Single replacements in a minibinder against a DjlA domain protein

The target was a protein from Pseudomonadota containing a co-chaperone DjlA N-terminal domain, and the sequence used may represent only one domain of it. The binding site was a largely helical surface on which nonpolar side chains lay among polar and charged ones.

The target sequence was: MMSGMLDNLKRFFQDRAEKEQNRPFLEAAMAACAMVSASEGQISFADRIRVDQIMETLTQLKVFDPHEGVDLFNHYADHILASSKQGREAALKTIKTVTSDPETAELLIDLCLAVSLSDGVTSLVEHIEIVSLCGLIGVDPDIIGLDTEQMLARYIAHK

The starting binder, a minibinder of 63 residues, was: MTEEELKEKNKEYLKKYFKKLMKQINKMEKKASDDGNDEKVKEAKQLKKIAKKAFKKQMEFLD

Folding the sequences together gives this model.
């Protein structure tokens, strides 16, 4: 009985500490996904579903209520849709708070790819946005497998 | 490296990437034309228009 109370307190403080540690990554991930999702001038229903799935699946984000992630995503997406240059600059500023770590930068690009998939394909507009983001945060697109020949071939095969 | 030097490096990277992309779309168009597939020729031309517009947007963002 005393052991169960101590375990509950320990878990409470571990959860709080984990949220504080992972919040910059949550904000960067939602900003990056929003930047890619808004690149076509609108946000698809499928992209919103994928944001929910990312929140439920990724270990660093599971500690958060999914509504926090969706609210952040919508905040950045709405800004980009209202003012493309200013909204993208704000999103990029948030993204850059975590991309000094190369593994984190690569993970953000992987999340962008995951959110951009529609029936197993990334649209050409979203693909170009992701390649541009790679250059802005120091990720080599070839290392991630964003080679234009392979991505274009998959896009054509879907059609 | 200065902010301006990073912007120029990113612009050069995107220009090289765009040339590769257009080459692939042009190859797709030529194959479709040789096959007599008018629908795929039209799709390739649409992809070129989309790529050019998206590339211009990215270059403007870097300015």
């Amino acid at each position: 009985m005393m052991s169960g109370m101590l375990d509950n307190l320990k878990r409470f403080f571990q959860d709080r500490a984990e949220k504080e540690q992972n919040r910059p990554f949550l904000e960067a991930a939602m900003a990056a996904c929003a930047m890619v999702s808004a690149s076509e001038g609108q946000i698809s229903f499928a992209d919103r579903i994928r944001v929910d799935q990312i929140m439920e699946t990724l270990t660093q984000l599971k500690v958060f209520d999914p509504h926090e992630g969706v609210d952040l995503f919508n905040h950045y997406a709405d800004h980009i849709l209202a003012s493309s240059k200013q909204g993208r600059e704000a999103a990029l500023k948030t993204i850059k708070t975590v991309t000094s770590d190369p593994e984190t930068a690569e993970l953000l690009i992987d999340l962008c790819l995951a959110v951009s998939l529609s029936d197993g394909v990334t649209s050409l507009v979203e693909h170009i946005e992701i390649v541009s983001l790679c250059g802005l945060i120091g990720v080599d697109p070839d290392i991630i497998g964003l080679d234009t020949e392979q991505m274009l071939a998959r896009y054509i095969a879907h059609k | 490296m200065t902010e301006e030097e990073l912007k120029e490096k990113n612009k050069e990277y995107l220009k090289k990437y765009f040339k590769k992309l257009m080459k692939q779309i042009n190859k797709m168009e030529k194959k479709a034309s040789d096959d007599g597939n008018d629908e795929k020729v039209k799709e390739a031309k649409q992809l070129k228009k989309i790529a050019k517009k998206a590339f211009k947007k990215q270059m403007e963002f870097l300015d």

The binder lay against the site with two helices. Each variant carried one replacement in the best design so far and was compared with that design. Every structure and every outcome described here was computed, and none was measured.

The replacement Y13F, in the binder's first helix, was predicted to leave binding about as it was. Tyr13 had rested against Val131 and Pro141 of the target, and phenylalanine kept these contacts while also reaching Gly135. In this background the aromatic ring apparently did the job without the hydroxyl group. With no clear gain, the starting design was retained.

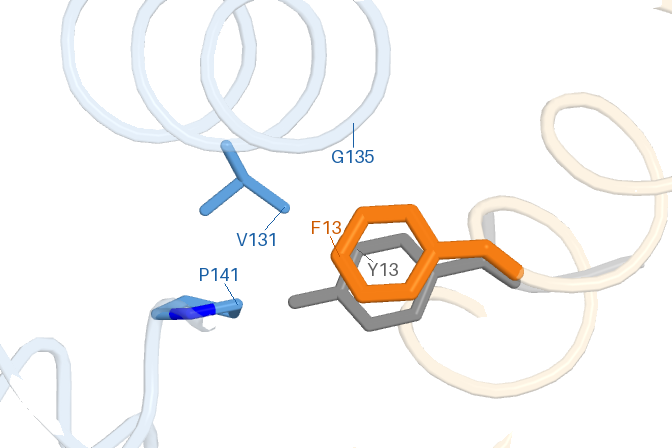
Y13F beside target Val131, Gly135 and Pro141, with the old side chain in gray, the new one in orange and the target's residues in blue. In every panel, a dashed line is a polar contact in that particular model; the text goes by what most predictions agree on, which may be fewer bonds.

F55Y, in the second helix, probably left the binder holding the target less tightly, according to the prediction. Phe55 had no consistent contact with the target, and the tyrosine only grazed target Ile128. Elsewhere contacts were exchanged: binder Phe61 gained target Met35 but lost Glu89, while binder Leu14 and Lys57 slipped from target Ser132 and Arg88. The added hydroxyl may have disturbed how the helices sat, and it was not kept.

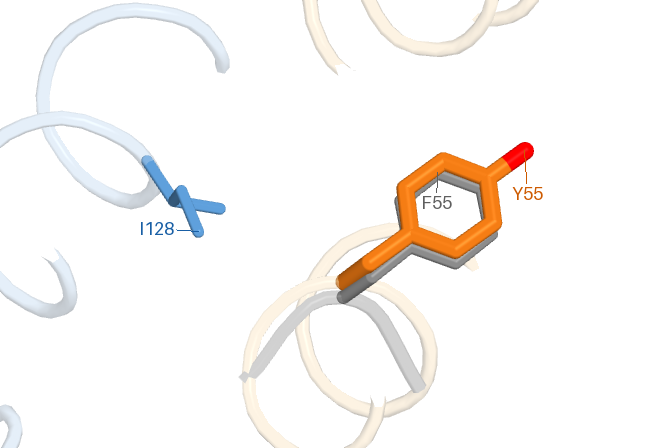
F55Y shown with target Ile128.

The K20I variant was expected to lose affinity and was set aside. Lysine and isoleucine at this first-helix position both merely brushed target Thr148, so the nonpolar side chain gained no new surface to cover. Binder Lys57 also moved away from target Arg88, but the contacts offered no clear explanation for the loss.

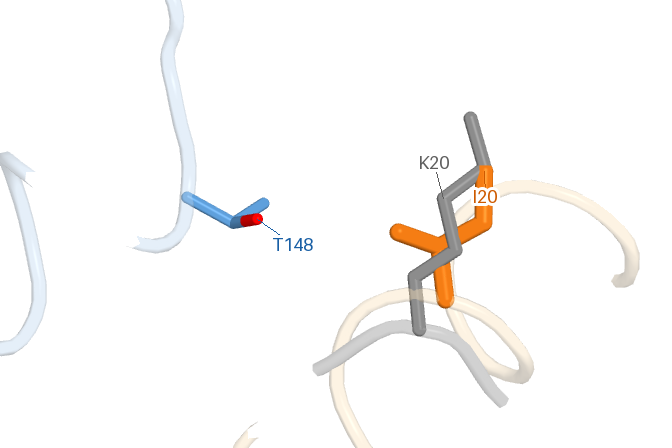
K20I shown with target Thr148.

Judged against the starting design, D63N conferred diminished predicted binding. This residue ended the binder chain and had only a marginal contact with target Lys85, whether as aspartate or asparagine. Removing a negative charge near a lysine may have cost some electrostatic attraction, which can act without close contact. Asp63 stayed.

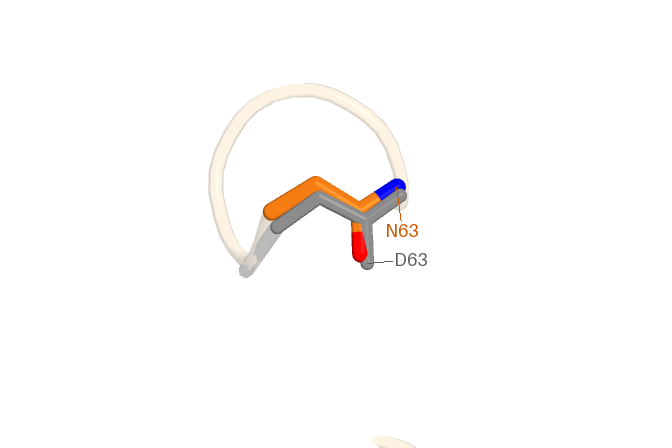
D63N, with no target residue near enough to be drawn.

In silico, L14R lowered affinity sharply and was rejected. Leu14, in the first helix, had lain against target Ser132; with arginine there, the binder could not be placed reliably on the target. A long, charged side chain was probably too much to accommodate opposite this small serine.

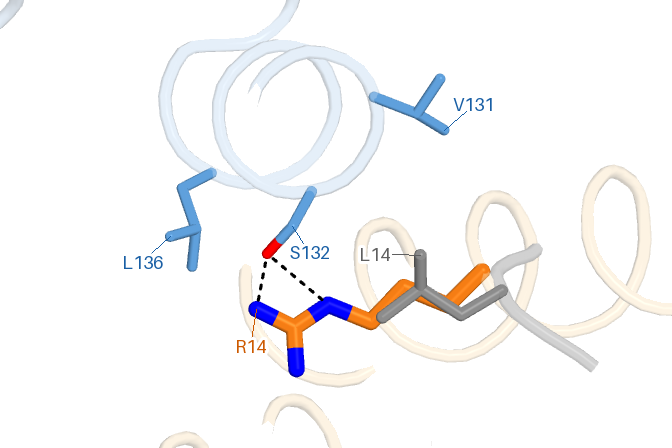
L14R shown with target Val131, Ser132 and Leu136.

The binder bearing L14N was predicted to engage the target more tightly than the starting design did. Where leucine had simply touched target Ser132, asparagine formed a hydrogen bond to it. Binder Tyr13 also shifted, leaving target Pro141 for Gly135 and gaining a hydrogen bond to the backbone of Val131. Taken with the arginine result, this suggested that the position suited a compact, neutral, polar side chain. The L14N variant became the best design so far.

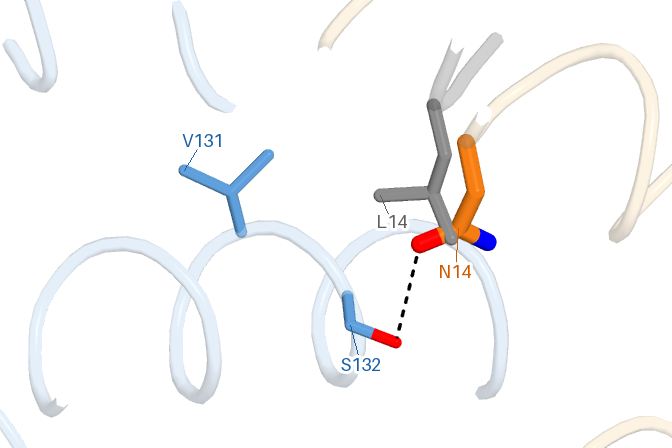
L14N shown with target Val131 and Ser132.

N10V, one turn earlier in the same helix, greatly weakened computed binding. Asn10 had lain against target Leu136, and valine touched both Leu136 and Gly135. However, binder Tyr13 lost its hydrogen bond to the target backbone, and binder Tyr17 and Leu47 lost contact with target Ile128 and Leu124. Valine branches close to the main chain and may have nudged the helix out of position. Asn10 was retained.

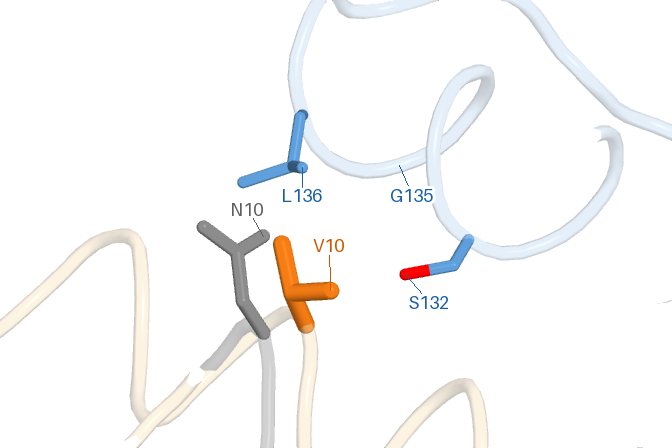
N10V shown with target Ser132, Gly135 and Leu136.

The model indicated that Q58R probably left the binder far less tightly bound. Gln58, in the second helix, had made hydrogen bonds to target Arg88, Glu129 and Ser132, whereas the arginine variant gave no dependable arrangement of the complex. A glutamine amide can both donate and accept hydrogen bonds, which suits such mixed partners. An arginine side chain can only donate, and it would bring a positive charge toward Arg88. The replacement was discarded.

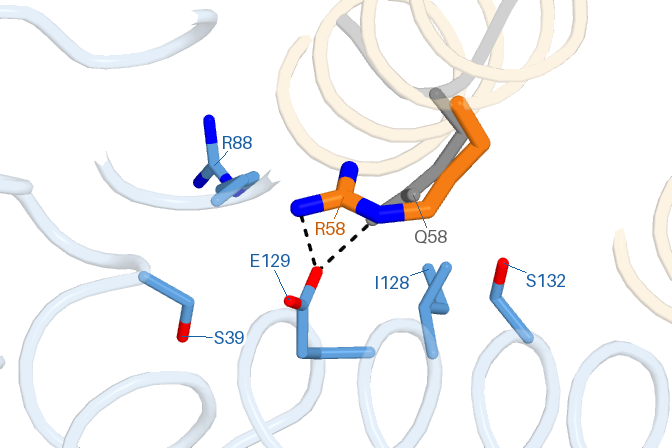
Q58R shown with target Ser39, Arg88, Ile128, Glu129 and Ser132.

The F61W variant was predicted to lose much of its affinity. Phe61, near the end of the second helix, had nestled against target Arg88, Glu89 and Leu92. Tryptophan gave up Glu89 and reached Met35 and Leu136, but the hydrogen bonds from binder Tyr13 and Asn14 to the target disappeared. The larger ring seemed to win its own contacts at the expense of the neighboring helix, and Phe61 was kept.

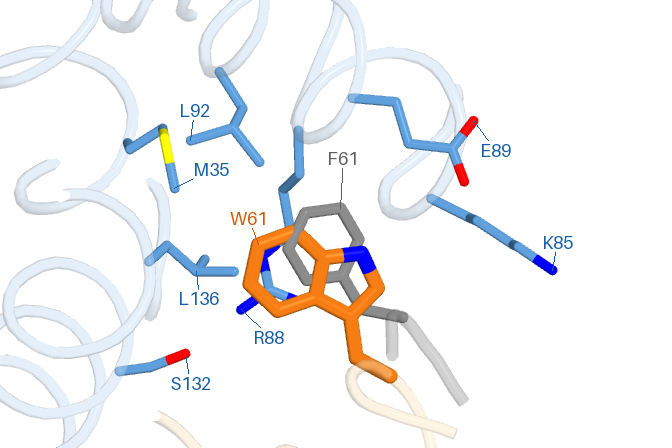
F61W shown with target Met35, Lys85, Arg88, Glu89, Leu92, Ser132 and Leu136.

Compared with the best design so far, Y17N conferred improved binding in the prediction. Tyr17, in the first helix, had formed a hydrogen bond to target His127 and lain against Ile128 and Val131, while asparagine scarcely reached Val131. Binder Lys57 also lost its hydrogen bond to the backbone of target Ser39. Since contacts were only lost, they did not explain the gain, although a smaller residue may have let the helix settle more comfortably. Y17N was carried forward together with L14N.

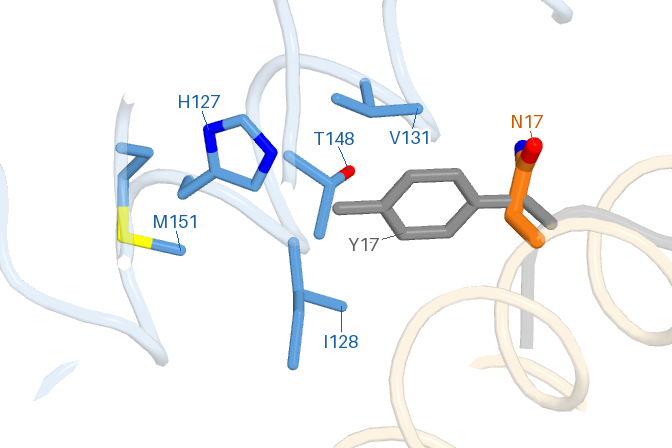
Y17N shown with target His127, Ile128, Val131, Thr148 and Met151.

In the calculations, K57R reduced affinity substantially. Lys57, in the second helix, had lain against target Arg88 despite their like charges. Arginine gave up that contact and formed a hydrogen bond to the backbone of target Ser39. The exchange looked favorable on paper, so the contacts did not account for the result; the bulkier guanidinium group may have fitted poorly. Lys57 remained.

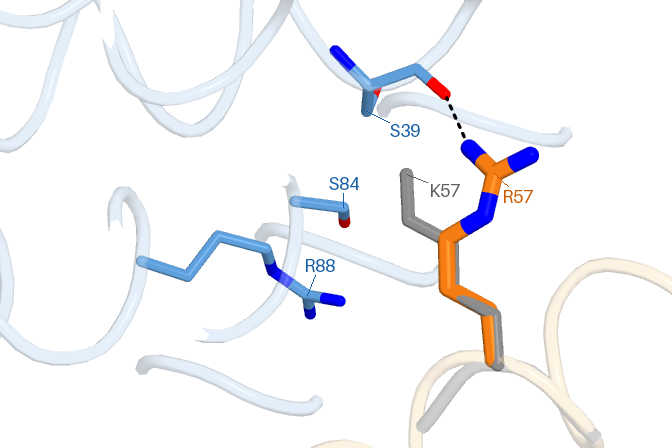
K57R shown with target Ser39, Ser84 and Arg88.

The binder bearing N17M engaged the target much less tightly in the model than the best design so far. Methionine made a firmer contact with target Val131 than asparagine had, and binder Lys57 regained its bond to the backbone of target Ser39. As with tyrosine, more contact at position 17 accompanied a poorer outcome, which suggested that a short polar residue fitted better than a large one. Asn17 was retained.

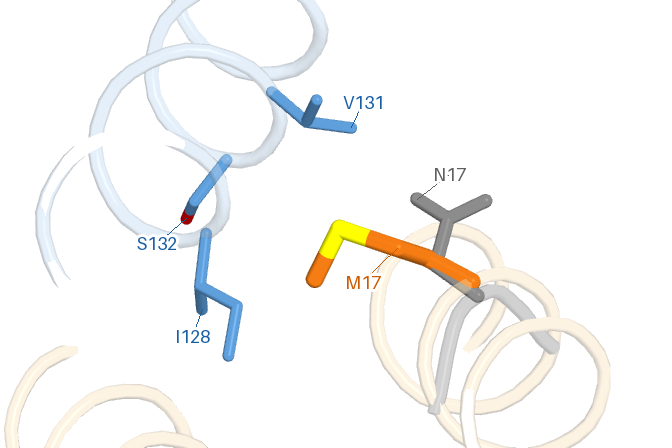
N17M shown with target Ile128, Val131 and Ser132.

Y13I weakened predicted binding severely and was not adopted. Tyr13 had covered target Val131 and Gly135 and made a hydrogen bond to the Val131 backbone; with isoleucine, no reliable binding geometry emerged. Because phenylalanine had been tolerated earlier, loss of the ring was a likelier cause than loss of the hydroxyl alone. A flat ring can lie across the surface a glycine leaves open, whereas a branched aliphatic side chain does so poorly.

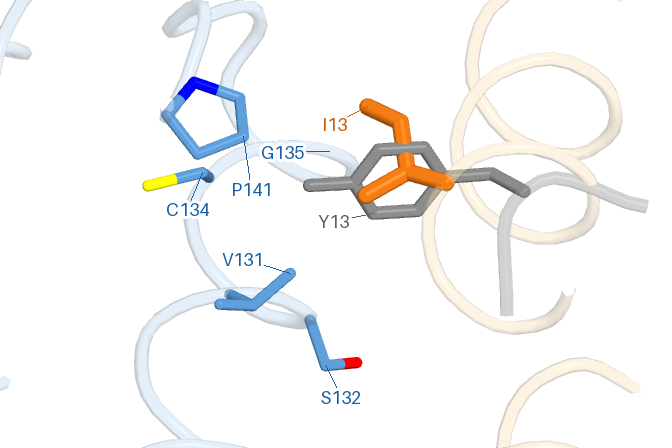
Y13I shown with target Val131, Ser132, Cys134, Gly135 and Pro141.

E43N probably loosened the binder's hold on the target, by the computed comparison. Glu43, in the second helix, had only skimmed target Tyr155 and Lys159. Asparagine touched Ile156 and Lys159 and formed a hydrogen bond to the Ile156 backbone, but binder Tyr13 lost its hold on target Val131, and binder Gln24 left target Glu149. Those losses, perhaps with the removal of a negative charge near Lys159, appeared to outweigh the local gain. Glu43 stayed.

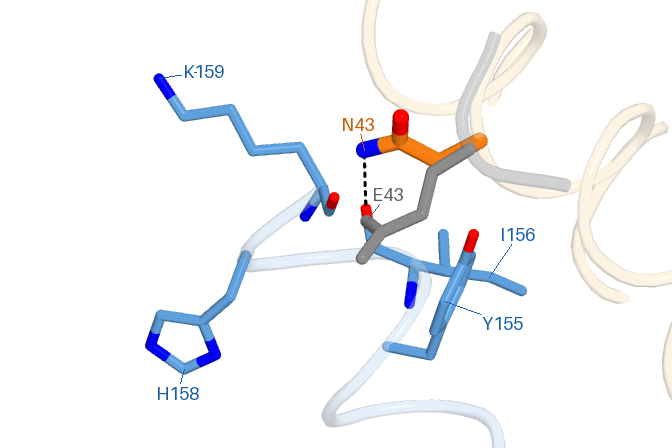
E43N shown with target Tyr155, Ile156, His158 and Lys159.

The Q58Y variant was expected to suffer a large loss of affinity and was dropped. In place of the hydrogen bonds from Gln58 to target Arg88, Glu129 and Ser132, the prediction yielded no trustworthy complex. A rigid ring with a distant hydroxyl presumably could neither fit this polar cluster nor reproduce the bonding of the amide.

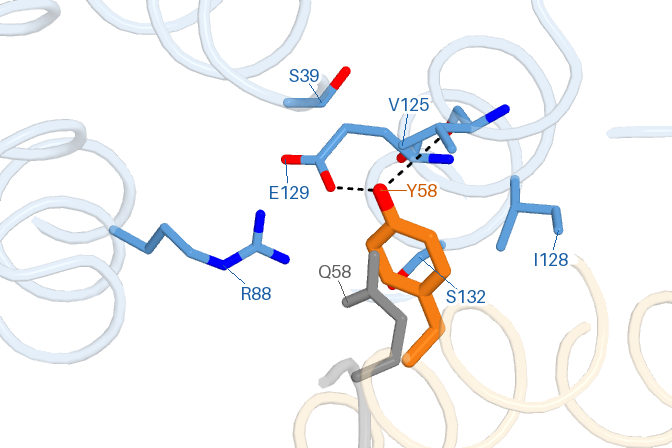
Q58Y shown with target Ser39, Arg88, Val125, Ile128, Glu129 and Ser132.

Relative to the best design so far, M28L conferred no appreciable change in predicted binding. Met28, in the first helix, had touched target Ile156, and leucine kept that contact while adding Leu152. This nonpolar patch seemed to accept either hydrophobic side chain, and Met28 was left in place.

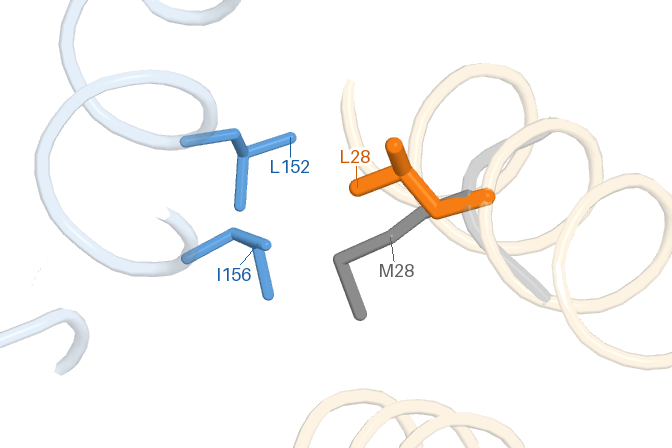
M28L shown with target Leu152 and Ile156.

In silico, L6Y raised affinity for the target. Leu6, near the start of the first helix, had made no lasting contact. Tyrosine reached target Lys96 and Leu136, lying against both and forming hydrogen bonds to Lys96 and the Leu136 backbone. Binder Asn10 gained a hydrogen bond to that same backbone, and binder Phe61 also met Leu136, although binder Asn14 lost its bond to target Ser132. A long ring with a polar tip seemed well suited to extending the interface over this partly nonpolar, partly charged edge. L6Y joined L14N and Y17N in the best design so far.

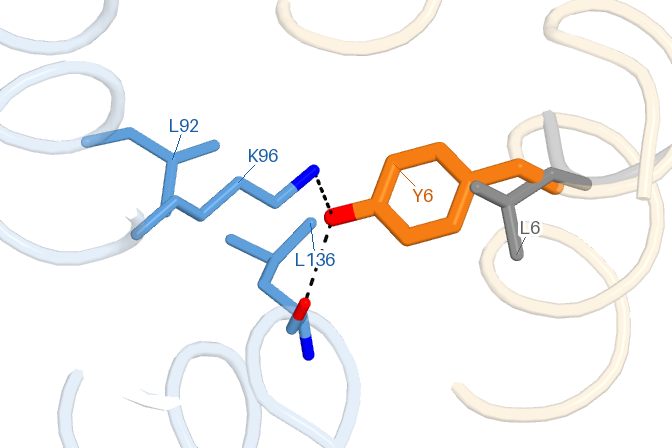
L6Y shown with target Leu92, Lys96 and Leu136.

The binder bearing Q58R, now in the Tyr6 and Asn17 background, was predicted to engage the target far less tightly than the best design so far. This time the arginine could be placed, and it formed a salt bridge with target Glu129. However, it lay close to the like charge of target Arg88 and lacked the glutamine's hydrogen bonds to Arg88 and Ser132, while binder Asn10 lost its bond to the target backbone. A salt bridge apparently could not substitute for a neutral group serving the whole cluster, and Gln58 was again retained.

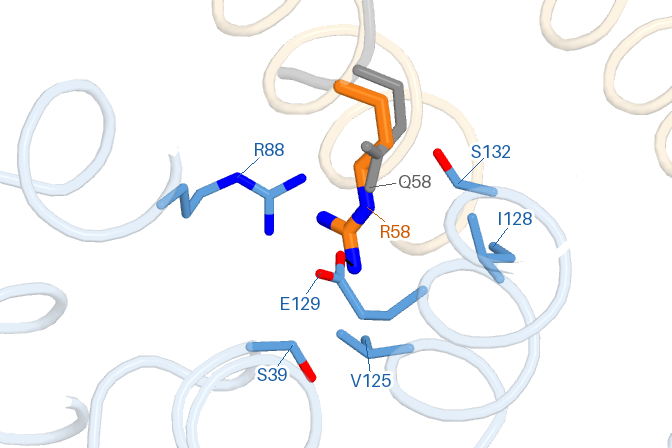
Q58R shown with target Ser39, Arg88, Val125, Ile128, Glu129 and Ser132.

K27R left computed binding essentially unchanged. Lys27, in the first helix, had no persistent contact with the target, and arginine came only just within reach of target Glu149. Keeping the same charge at the periphery seemed to matter little, and the replacement was not carried forward.

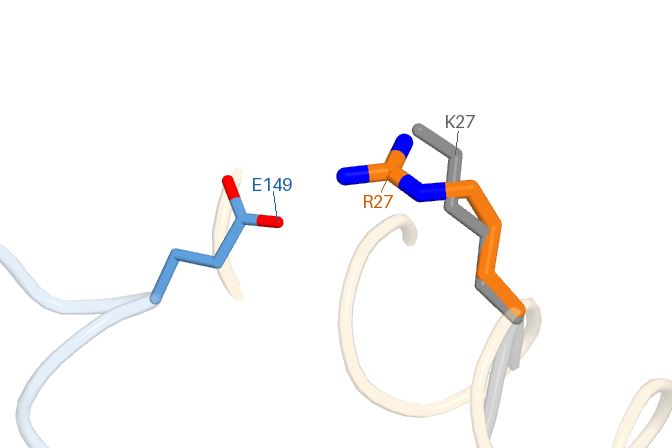
K27R shown with target Glu149.

The best design overall was therefore L6Y + L14N + Y17N. It was predicted to bind far better than the starting design, and its interface was modelled with confidence.

Its sequence was: MTEEEYKEKNKEYNKKNFKKLMKQINKMEKKASDDGNDEKVKEAKQLKKIAKKAFKKQMEFLD

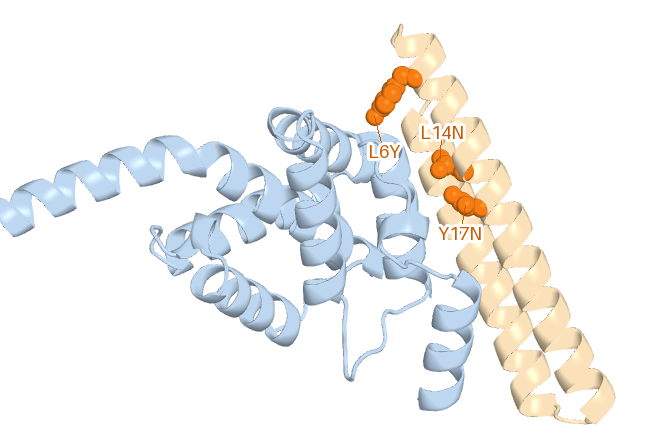
The whole final complex, with the target in pale blue, the binder in pale orange and the side chains that differ from the start as orange spheres.

For this target, the predictions favored a first helix anchored by aromatic residues: binder Tyr6 at target Lys96 and Leu136, and a ring at position 13 over target Val131 and Gly135. Around these they favored small, neutral amides at binder positions 10, 14 and 17, although Asn14 no longer had a steady bond to the target in the final model. On the second helix they favored Gln58 at the polar cluster of target Arg88, Glu129 and Ser132, flanked by binder Lys57 and Phe61. Binder Leu21, Met28, Leu47, Ile50 and Ala54 covered the nonpolar stretch of target Leu124, Ile128, Leu152, Tyr155 and Ile156; of these only position 28 was varied, and it accepted leucine as well.

The predictions disfavored long or bulky residues at binder positions 14 and 17, valine at 10, isoleucine at 13 or 20, tyrosine at 55, enlargement of Lys57 or Phe61, and either tested substitute for Gln58. They also disfavored neutralizing binder Glu43 or Asp63 near target lysines. Added contacts were often accompanied by weaker predicted binding, so a new side chain was best judged by how the rest of the interface fared around it.